# Residue replacements in a minibinder against a FAS1-like dehydratase

The target is a FAS1-like dehydratase domain-containing protein from Actinomycetes.

Target sequence: MDQDFSRRLAFGTYEDALRMVGAKGEPRTAGTAVSAARIQLFAAMVRDGNRSYWDSAFAQHHWGGLLAPPALLMGWLIAPPWQPDGRPSASLIALRVPLPGTTFINAANEVEFPHPIVEGDVLTVVDELVSVSPEKRTRLGVGHFVETLETYRRQDGTVVATSRNTLFRFTPGPSS

Starting binder: YNVKVTYDINVIVDEFGEQTQPGTAHVRITYDDDDDDPIVKEYDLTAVVAPNLGYEFEGAIRSS

In silico complex, binder last:
């Protein structure tokens, strides 16, 4: 139906943001299972010939299916631009943190994988607001660092990945 | 299974969710299979904001 809903920033004060620390977003479940086509398109794009992405018999024996490239993790949760049922995904919790900044940059992300993700897995992610920094002055502008923790589970509930993301929500400066 | 991925991301998005310039990501993957020599793969990718304000990679700028 309407994709603008998932992109809107919340506005408020730093004190409003602090009251939200510890909040968790709603679970978001991938609309499609991990697929060989997406695995292999990514592997081709980065020219990675690993047999776990290309050789189904090998991958089935070692993993139970083609292995999802670790770098593609976030891609499994990206909704298509349009879907027949019209429901957009819930927005990331980091975007719902009330802050005065009008702009953000995704600065860093670190992911650990306790378990492989394989073809056929259906992933669900829950994000949590871990921290909001005091105001910081940077070359980009004045703002706040927002740290979130994303926990990815497969269909049987097993945690397959944890991601720690850092976003800087800021008001651009004249020049830094 | 002991894999770690780090991303050094440069994607700037305005209050309406619009990306004002092409984004980049440097991706580093470390595969540690308990021997002495962990395998590391690195990519420089073009990053684009997806509808739910995640990002996806549209192409390799220079990989290898």
């Amino acid at each position: 139906m309407d994709q603008d809903f998932s992109r809107r920033l919340a506005f408020g004060t730093y004190e409003d943001a602090l009251r939200m620390v510890g909040a968790k977003g709603e679970p978001r479940t991938a609309g499609t299972a991990v697929s060989a086509a997406r695995i292999q398109l990514f592997a081709a794009m980065v020219r990675d010939g690993n047999r776990s992405y290309w050789d189904s018999a090998f991958a089935q024996h070692h993993w139970g299916g083609l292995l999802a490239p670790p770098a593609l993790l976030m891609g499994w949760l990206i909704a298509p631009p349009w879907q027949p049922d019209g429901r957009p995904s819930a927005s990331l919790i980091a975007l719902r943190v009330p802050l005065p900044g009008t702009t953000f940059i995704n600065a860093a992300n670190e992911v650990e994988f306790p378990h492989p993700i394989v073809e056929g897995d259906v992933l669900t992610v829950v994000d949590e607001l871990v921290s909001v920094s005091p105001e910081k002055r940077t070359r980009l502008g004045v703002g706040h660092f927002v740290e979130t923790l994303e926990t990815y589970r497969r269909q049987d509930g097993t945690v397959v990945a944890t991601s720690r993301n850092t976003l800087f929500r800021f008001t651009p400066g004249p020049s830094s | 299974y002991n894999v770690k991925v780090t991303y050094d991301i440069n994607v700037i998005v305005d209050e309406f969710g619009e990306q004002t310039q092409p984004g980049t990501a440097h991706v580093r993957i470390t595969y540690d299979d308990d021997d002495d020599d962990p395998i590391v793969k690195e990519y420089d990718l073009t990053a684009v904001v997806a509808p739910n304000l995640g990002y996806e990679f549209e192409g390799a700028i220079r990989s290898s």

All structures here are computed, so every effect on binding is a prediction rather than a measurement.

## The first strand and the loop around position 52

The first mutant is Y7K/D8Q/F16M. In the starting binder, Y7 hydrogen-bonds to the backbone of the target's A71, lies against M74 and pairs backbone to backbone with N109. Binder D8 grazes the target's A107, and F16 has no lasting contact. Predicted affinity following these replacements turns out lower, and the starting design remains the parent. No reliable pose emerges. Losing the well-connected tyrosine is a plausible cause, though it is not tested alone.

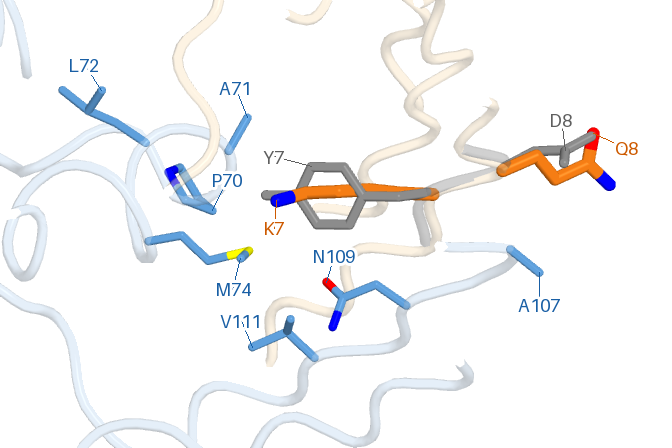
Y7K and D8Q near the target's A71, M74, A107 and N109, with old side chains gray, new ones orange and target residues blue. In every panel, a dashed line is a polar contact in that particular model; the description keeps to bonds found in a majority of the models.

K4L/Y55M changes a lysine that brushes the target's V111 and a fourth-strand tyrosine resting on its M74 and N106. Modeled engagement of the target persists essentially unchanged, so the parent stays. L4 meets the target's E110, while M55 keeps only M74. Position 55 seems able to do without a ring, unless the leucine compensates.

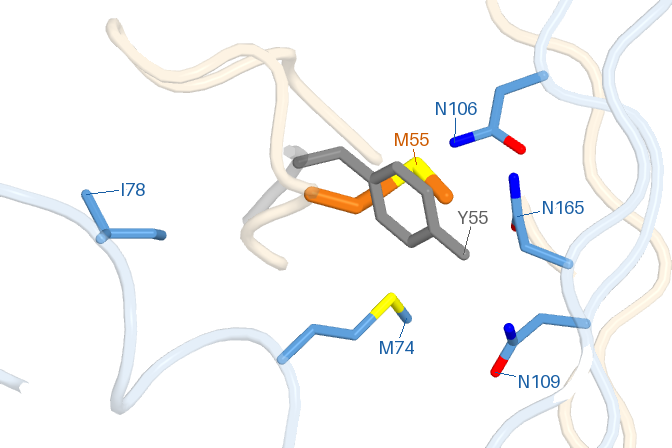
Y55M beside the target's M74, N106 and N109.

N52D puts a charge on a loop residue that lightly touches the target's R28, L77, I78 and A79. Following this replacement, the binder is predicted to bind about as strongly as before, and the change is not kept. D52 skims the target's A79 and R87 without forming a salt bridge, which may be why the charge adds nothing.

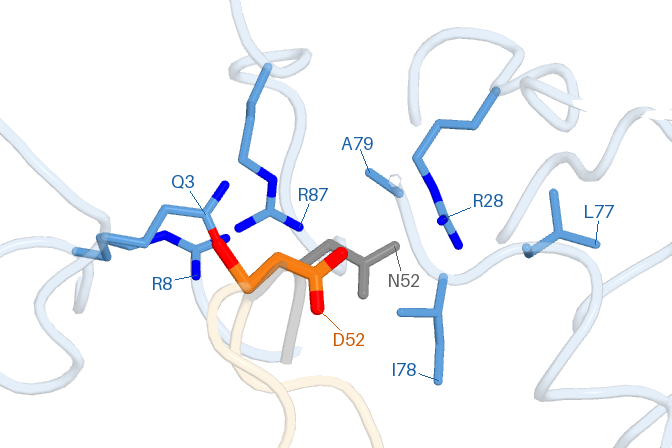
N52D near the target's R28, A79 and R87.

N2L/P51I alters two loops. Binder N2 just reaches the target's F113, and the backbone of P51 hydrogen-bonds to the target's R7. Computed affinity comes out lower, and the parent is retained. The mutant has no dependable pose. Proline restricts the backbone, so its removal may loosen the loop, but N2L could also contribute.

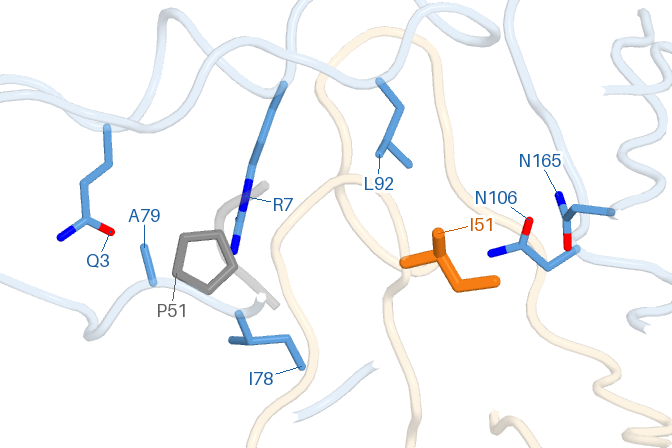
P51I laid onto the parent's pose, near the target's R7, I78 and A79.

V11L lengthens a first-strand residue whose backbone hydrogen-bonds to that of the target's N106. Predicted engagement intensifies greatly, and this mutant becomes the parent. L11 makes the same backbone bond and no new side-chain contact, so its own contacts do not explain the gain. Leucine may influence how the strand sits against the target.

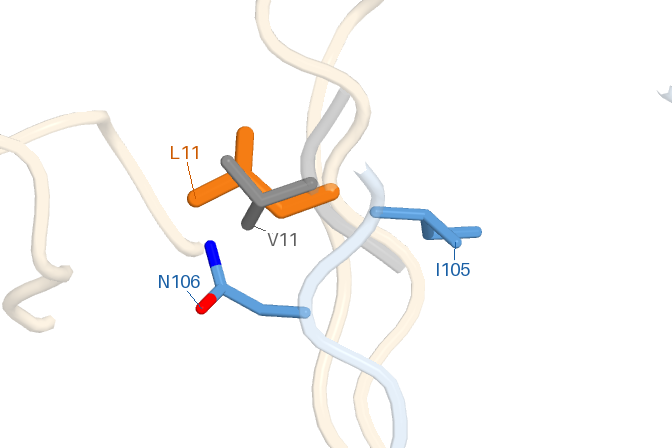
V11L beside the target's I105 and N106.

Next comes I9N/N52D. Binder I9 lies along the target's N106, A107 and A108 and pairs with the A107 backbone, while N52 now hovers near its R28 and L92. The binder is expected to bind much more weakly, and both replacements are dropped. N9 only brushes the target's I105 and N106, D52 stays loosely placed, and binder Y7 stops resting on A71. Since N52D was neutral in the earlier parent, disturbed strand pairing at position 9 is the likelier cause.

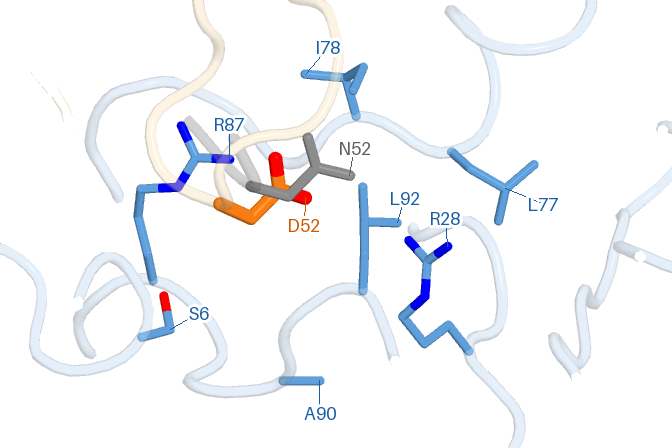
N52D near the target's R28, R87, A90 and L92.

## The third and fourth strands

E58I/A60W changes two binder residues beside the target's helical M45, which E58 grazes and A60 rests on. Predicted affinity turns out far lower, leaving the parent in place. I58 now meets the target's I78 and W60 its M74, while binder Y7 loses its packing against A71 and V111. The added hydrophobic bulk may shift the binder at the first strand's expense.

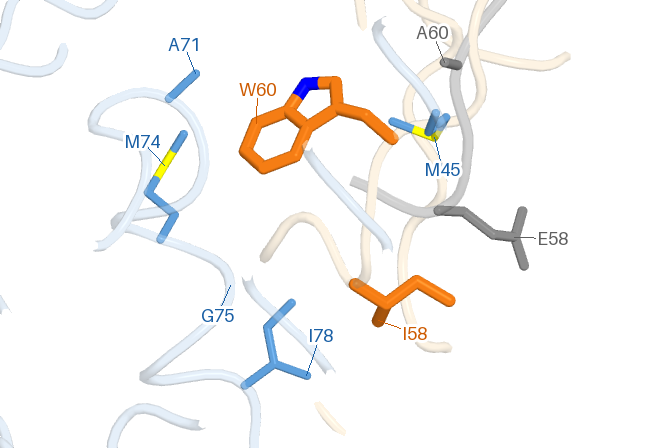
A60W and E58I, with the old binder laid onto the new pose, near the target's M45, M74 and I78.

In Y43R/L45A/L53F, the original Y43 sits against the target's V46 and hydrogen-bonds to D48. Binder L45 skims the target's M45 and V46, and L53 leans on its R7 and L95. Modeled engagement wanes sharply, and the mutant is discarded. R43 hydrogen-bonds to the target's V46 backbone but gives up D48, and neither A45 nor F53 holds a steady contact. Any of these losses could matter.

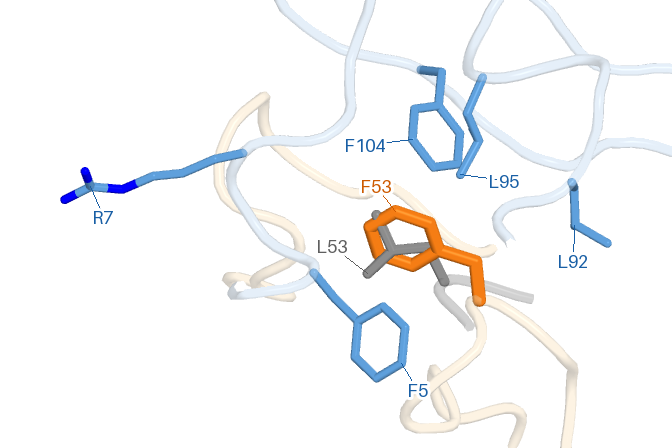
L53F near the target's R7, L92 and L95.

P51L replaces only the loop proline, which in this parent lightly touches the target's R7, I78 and A79. The binder is predicted to bind much more weakly, so proline stays. L51 merely grazes the target's R7, binder L53 leaves L95, and binder I9 no longer lies against A107. With so little direct contact to lose, proline probably serves to shape the loop, which also fits the P51I mutant.

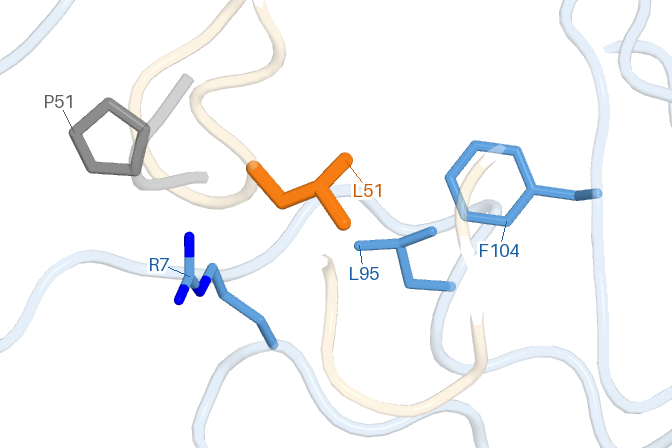
P51L, with the old binder laid onto the new pose, near the target's R7, L95 and F104.

I9S/L53G/Y55F trims I9, on the target's N106 to A108, and L53, on its R7 and L95. It also removes the hydroxyl of Y55, which contacts the target's M74 and N106 and now hydrogen-bonds to N109. Computed affinity is about unchanged, and the parent stays. S9 hydrogen-bonds to the target's N106 backbone, G53 makes only glancing contacts, and F55 keeps M74 and N106. Binder N52 gains a backbone bond with the target's L92. These new bonds may offset the lost packing, and position 9 evidently can accept some polar residues.

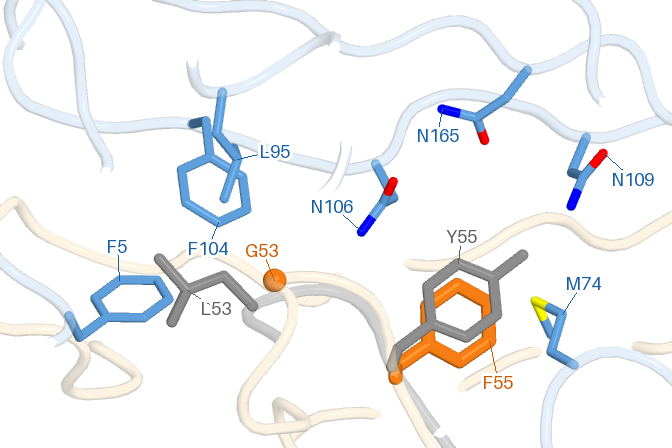
Y55F and L53G near the target's M74, L95, N106 and N109.

## Strand pairing and the flanking loops

V5Y/I12A/F57H changes V5, which sits against the target's P70 and F113 and pairs with V111, and I12, which touches its I105 and L140. Binder F57 grazes the target's F42, M45, A71 and M74. Predicted engagement falls steeply, and the parent is kept. No trustworthy pose is found. Crowding at position 5 and lost hydrophobic contact at position 12 are both possible reasons.

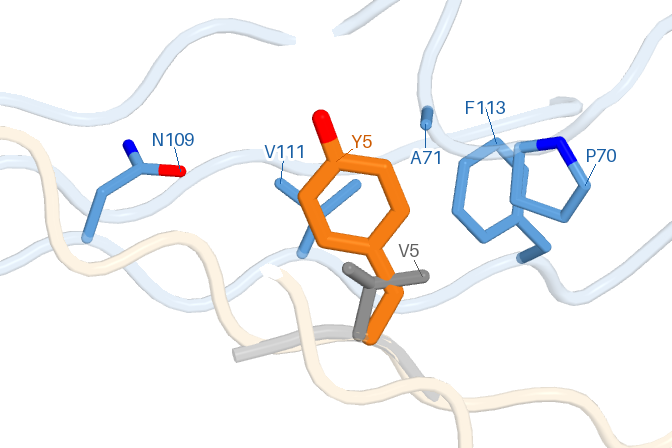
V5Y near the target's P70, V111 and F113.

N52D/L53G/Y55W acts on N52, loosely near the target's R28 and L92, on L53, against its R7 and L95, and on Y55, against its M74 and N106. The binder is expected to bind more strongly, and this mutant becomes the parent. D52 forms a salt bridge with the target's R28 and a backbone bond with L92. G53 has only faint contacts, while W55 spreads over the target's M74, N106, N109 and N165. Binder E15 and F16 gain contacts with the target's L9 and R8, respectively, although I9 loses A107. Glycine may let the loop bring the aspartate to R28, but no replacement can be credited alone.

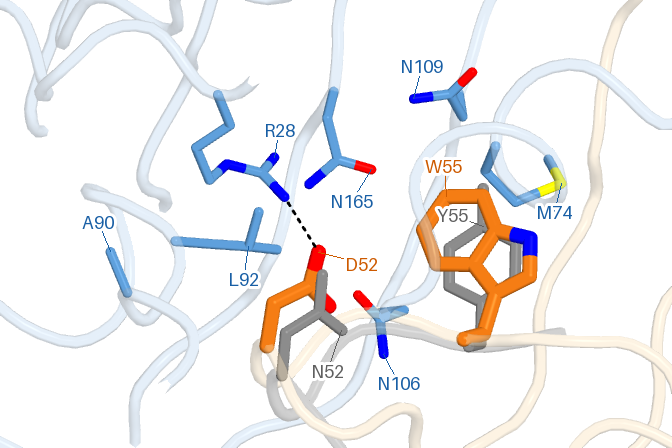
N52D and Y55W among the target's R28, M74, L92, N106, N109 and N165.

Y1W/V5W/G59V enlarges Y1, which covers the target's W63 and F113 through P116, V5, against its P70 and F113, and G59, barely in reach of its M45. Modeled affinity turns out far lower, so nothing is carried forward. Each new side chain touches more of the target: W1 adds L67, W5 reaches A71, L73 and M74, and V59 meets F42, M45 and V46. However, binder Y7 loses both A71 and M74. W5 probably takes the tyrosine's space, a reminder that new contacts can displace useful ones.

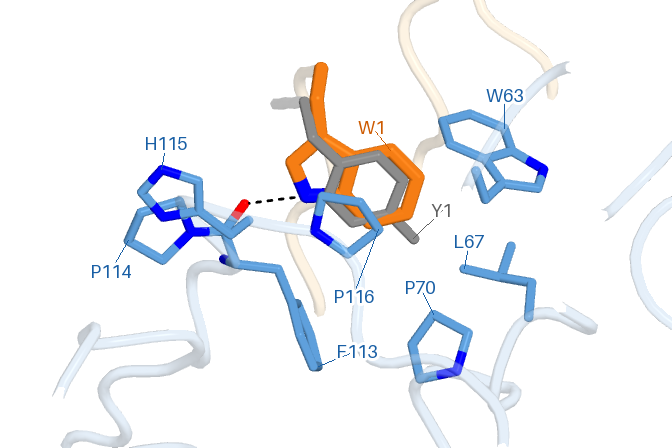
Y1W near the target's W63, L67, F113 and H115.

E15D/F16Y/D52E is chemically conservative. Binder E15 makes backbone bonds with the target's L9 and T102, F16 rests on its R8, and D52 bridges to its R28. Predicted engagement wanes, and the parent stays. Y16 keeps the target's R8, but D15 loses the backbone bond to L9, and E52 abandons R28 for F5, I78 and A79. Side-chain length seems to matter even when charge is preserved.

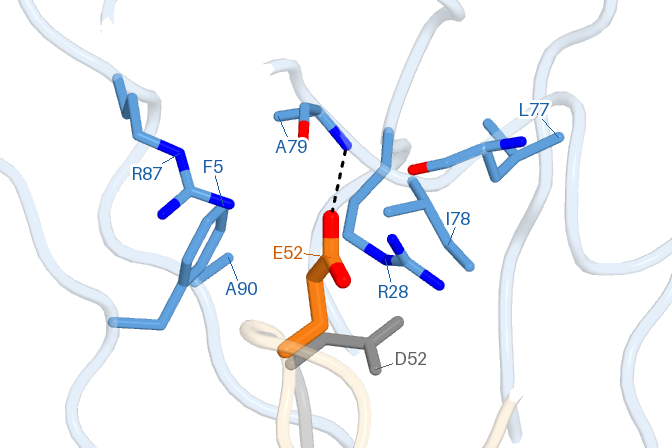
D52E near the target's F5, R28, I78 and A79.

## Side chains facing the target's charged residues

K4D/A50G/G53S reverses the charge of K4, which lies against the target's E112. Binder A50 and G53 both skim the target's R7, with G53 also near L92, L95 and F104. The binder is predicted to bind much more weakly, and the mutant is set aside. D4 places a negative charge beside the target's E112, G50 still grazes R7, and S53 only brushes I78. Charge repulsion is a likely contributor, perhaps along with a reshaped loop.

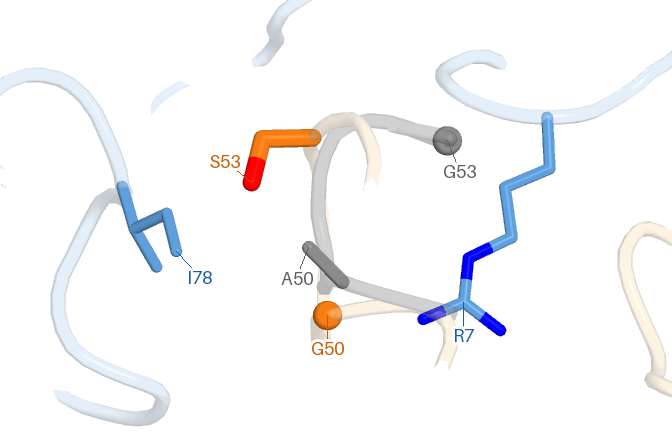
G53S and A50G, with the old binder laid onto the new pose, near the target's R7 and I78.

V5A/G53L shortens the valine on the target's P70 and F113 and restores leucine in place of the lightly touching glycine. Computed affinity is lower, so the parent is retained. A5 keeps its backbone bond with the target's V111 but loses its packing. L53 meets the target's R8 and L95, while binder E15 loses its backbone bond to L9. Alanine may underfill its site, and leucine may disturb the neighboring contacts.

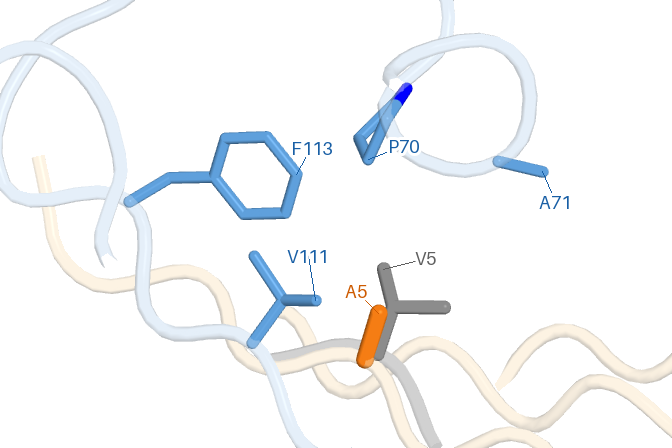
V5A near the target's P70, V111 and F113.

F16D/E56L replaces F16, on the target's R8, and E56, on its I78. Modeled engagement weakens, and neither replacement is kept. D16 forms a salt bridge with the target's R8 and L56 still meets I78, yet binder Y7 loses its packing on A71 and V111. An exposed salt bridge must compete with water and may not repay the loss of an aromatic contact, though E56L could share the cost.

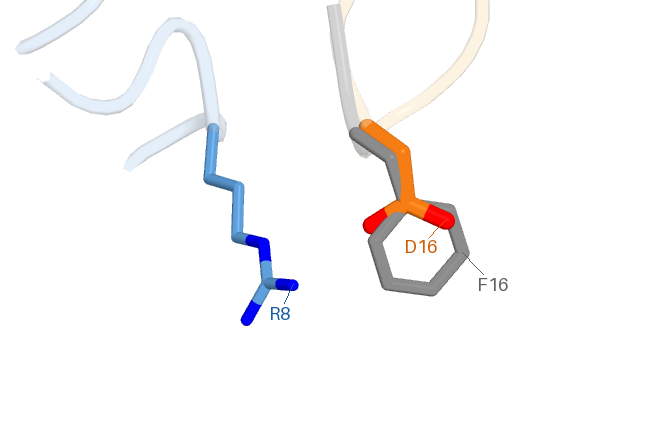
F16D beside the target's R8.

T6K/W55F changes T6, against the target's E110, and W55, spanning its M74, N106, N109 and N165. The binder is predicted to bind more strongly, and this mutant becomes the parent. K6 lies against the target's E110 with no salt bridge seen, and F55 keeps M74 and N109. Binder I9 regains its backbone bond and packing with the target's A107. The lysine may suit the acidic surface and the smaller ring may let the strand settle, but their effects are not separated.

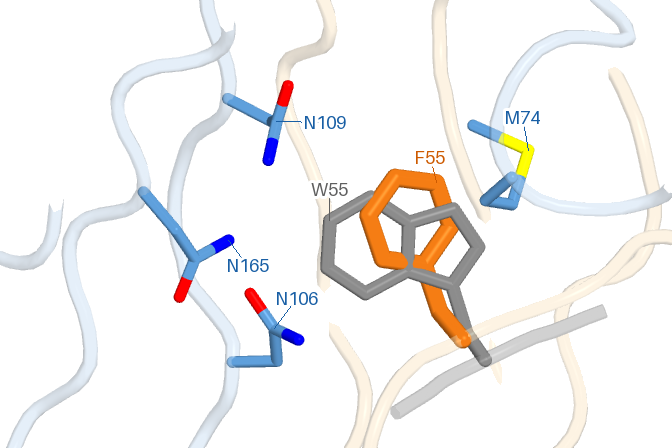
W55F near the target's M74, N106, N109 and N165.

## The interface as a whole

The best design carries T6K/V11L/N52D/L53G/Y55F. It has a confidently modeled interface and is predicted to bind far more strongly than the starting binder.

Final binder: YNVKVKYDINLIVDEFGEQTQPGTAHVRITYDDDDDDPIVKEYDLTAVVAPDGGFEFEGAIRSS

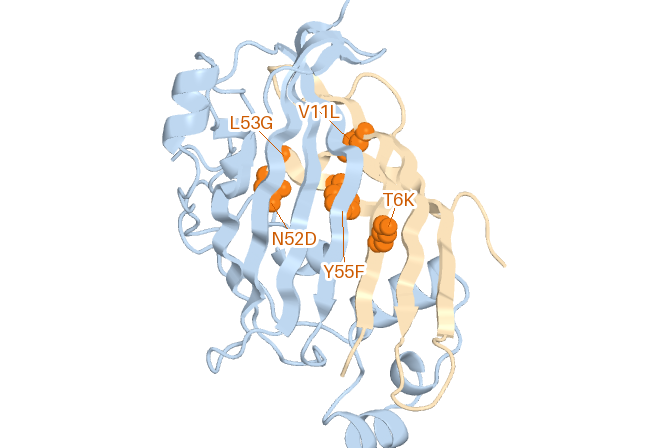
The final complex, with the target pale blue, the binder pale orange and side chains that differ from the start as orange spheres.

The predictions favor a binder whose first strand pairs with the target's strand from F104 to F113, through binder positions 3, 5, 7, 9, 11 and 13. Along it, they favor tyrosine at 1 over the target's W63 and F113, a compact valine at 5 against P70, and tyrosine at 7 reaching A71 and M74. Isoleucine suits position 9, although serine is tolerated in one combination. Leucine at 11 gives the only gain traced to a single replacement. Lysines at 4 and 6 suit the target's acidic E112 and E110.

Elsewhere on the binder, the models favor proline at 51 and, in combination, aspartate at 52 and glycine at 53, with the aspartate reaching the target's R28. Position 55 accepts several sizable hydrophobic side chains against the target's M74, with phenylalanine in the best design. That design also keeps F16 on the target's R8 and Y43 at its V46 and D48.

The predictions argue against replacing P51. With less certainty, because the replacements come in groups, they disfavor an acid beside the target's E112, a longer acid at binder position 52, and added bulk at 5 or 58 to 60. Extra contacts tend not to pay when they unseat the binder's Y7.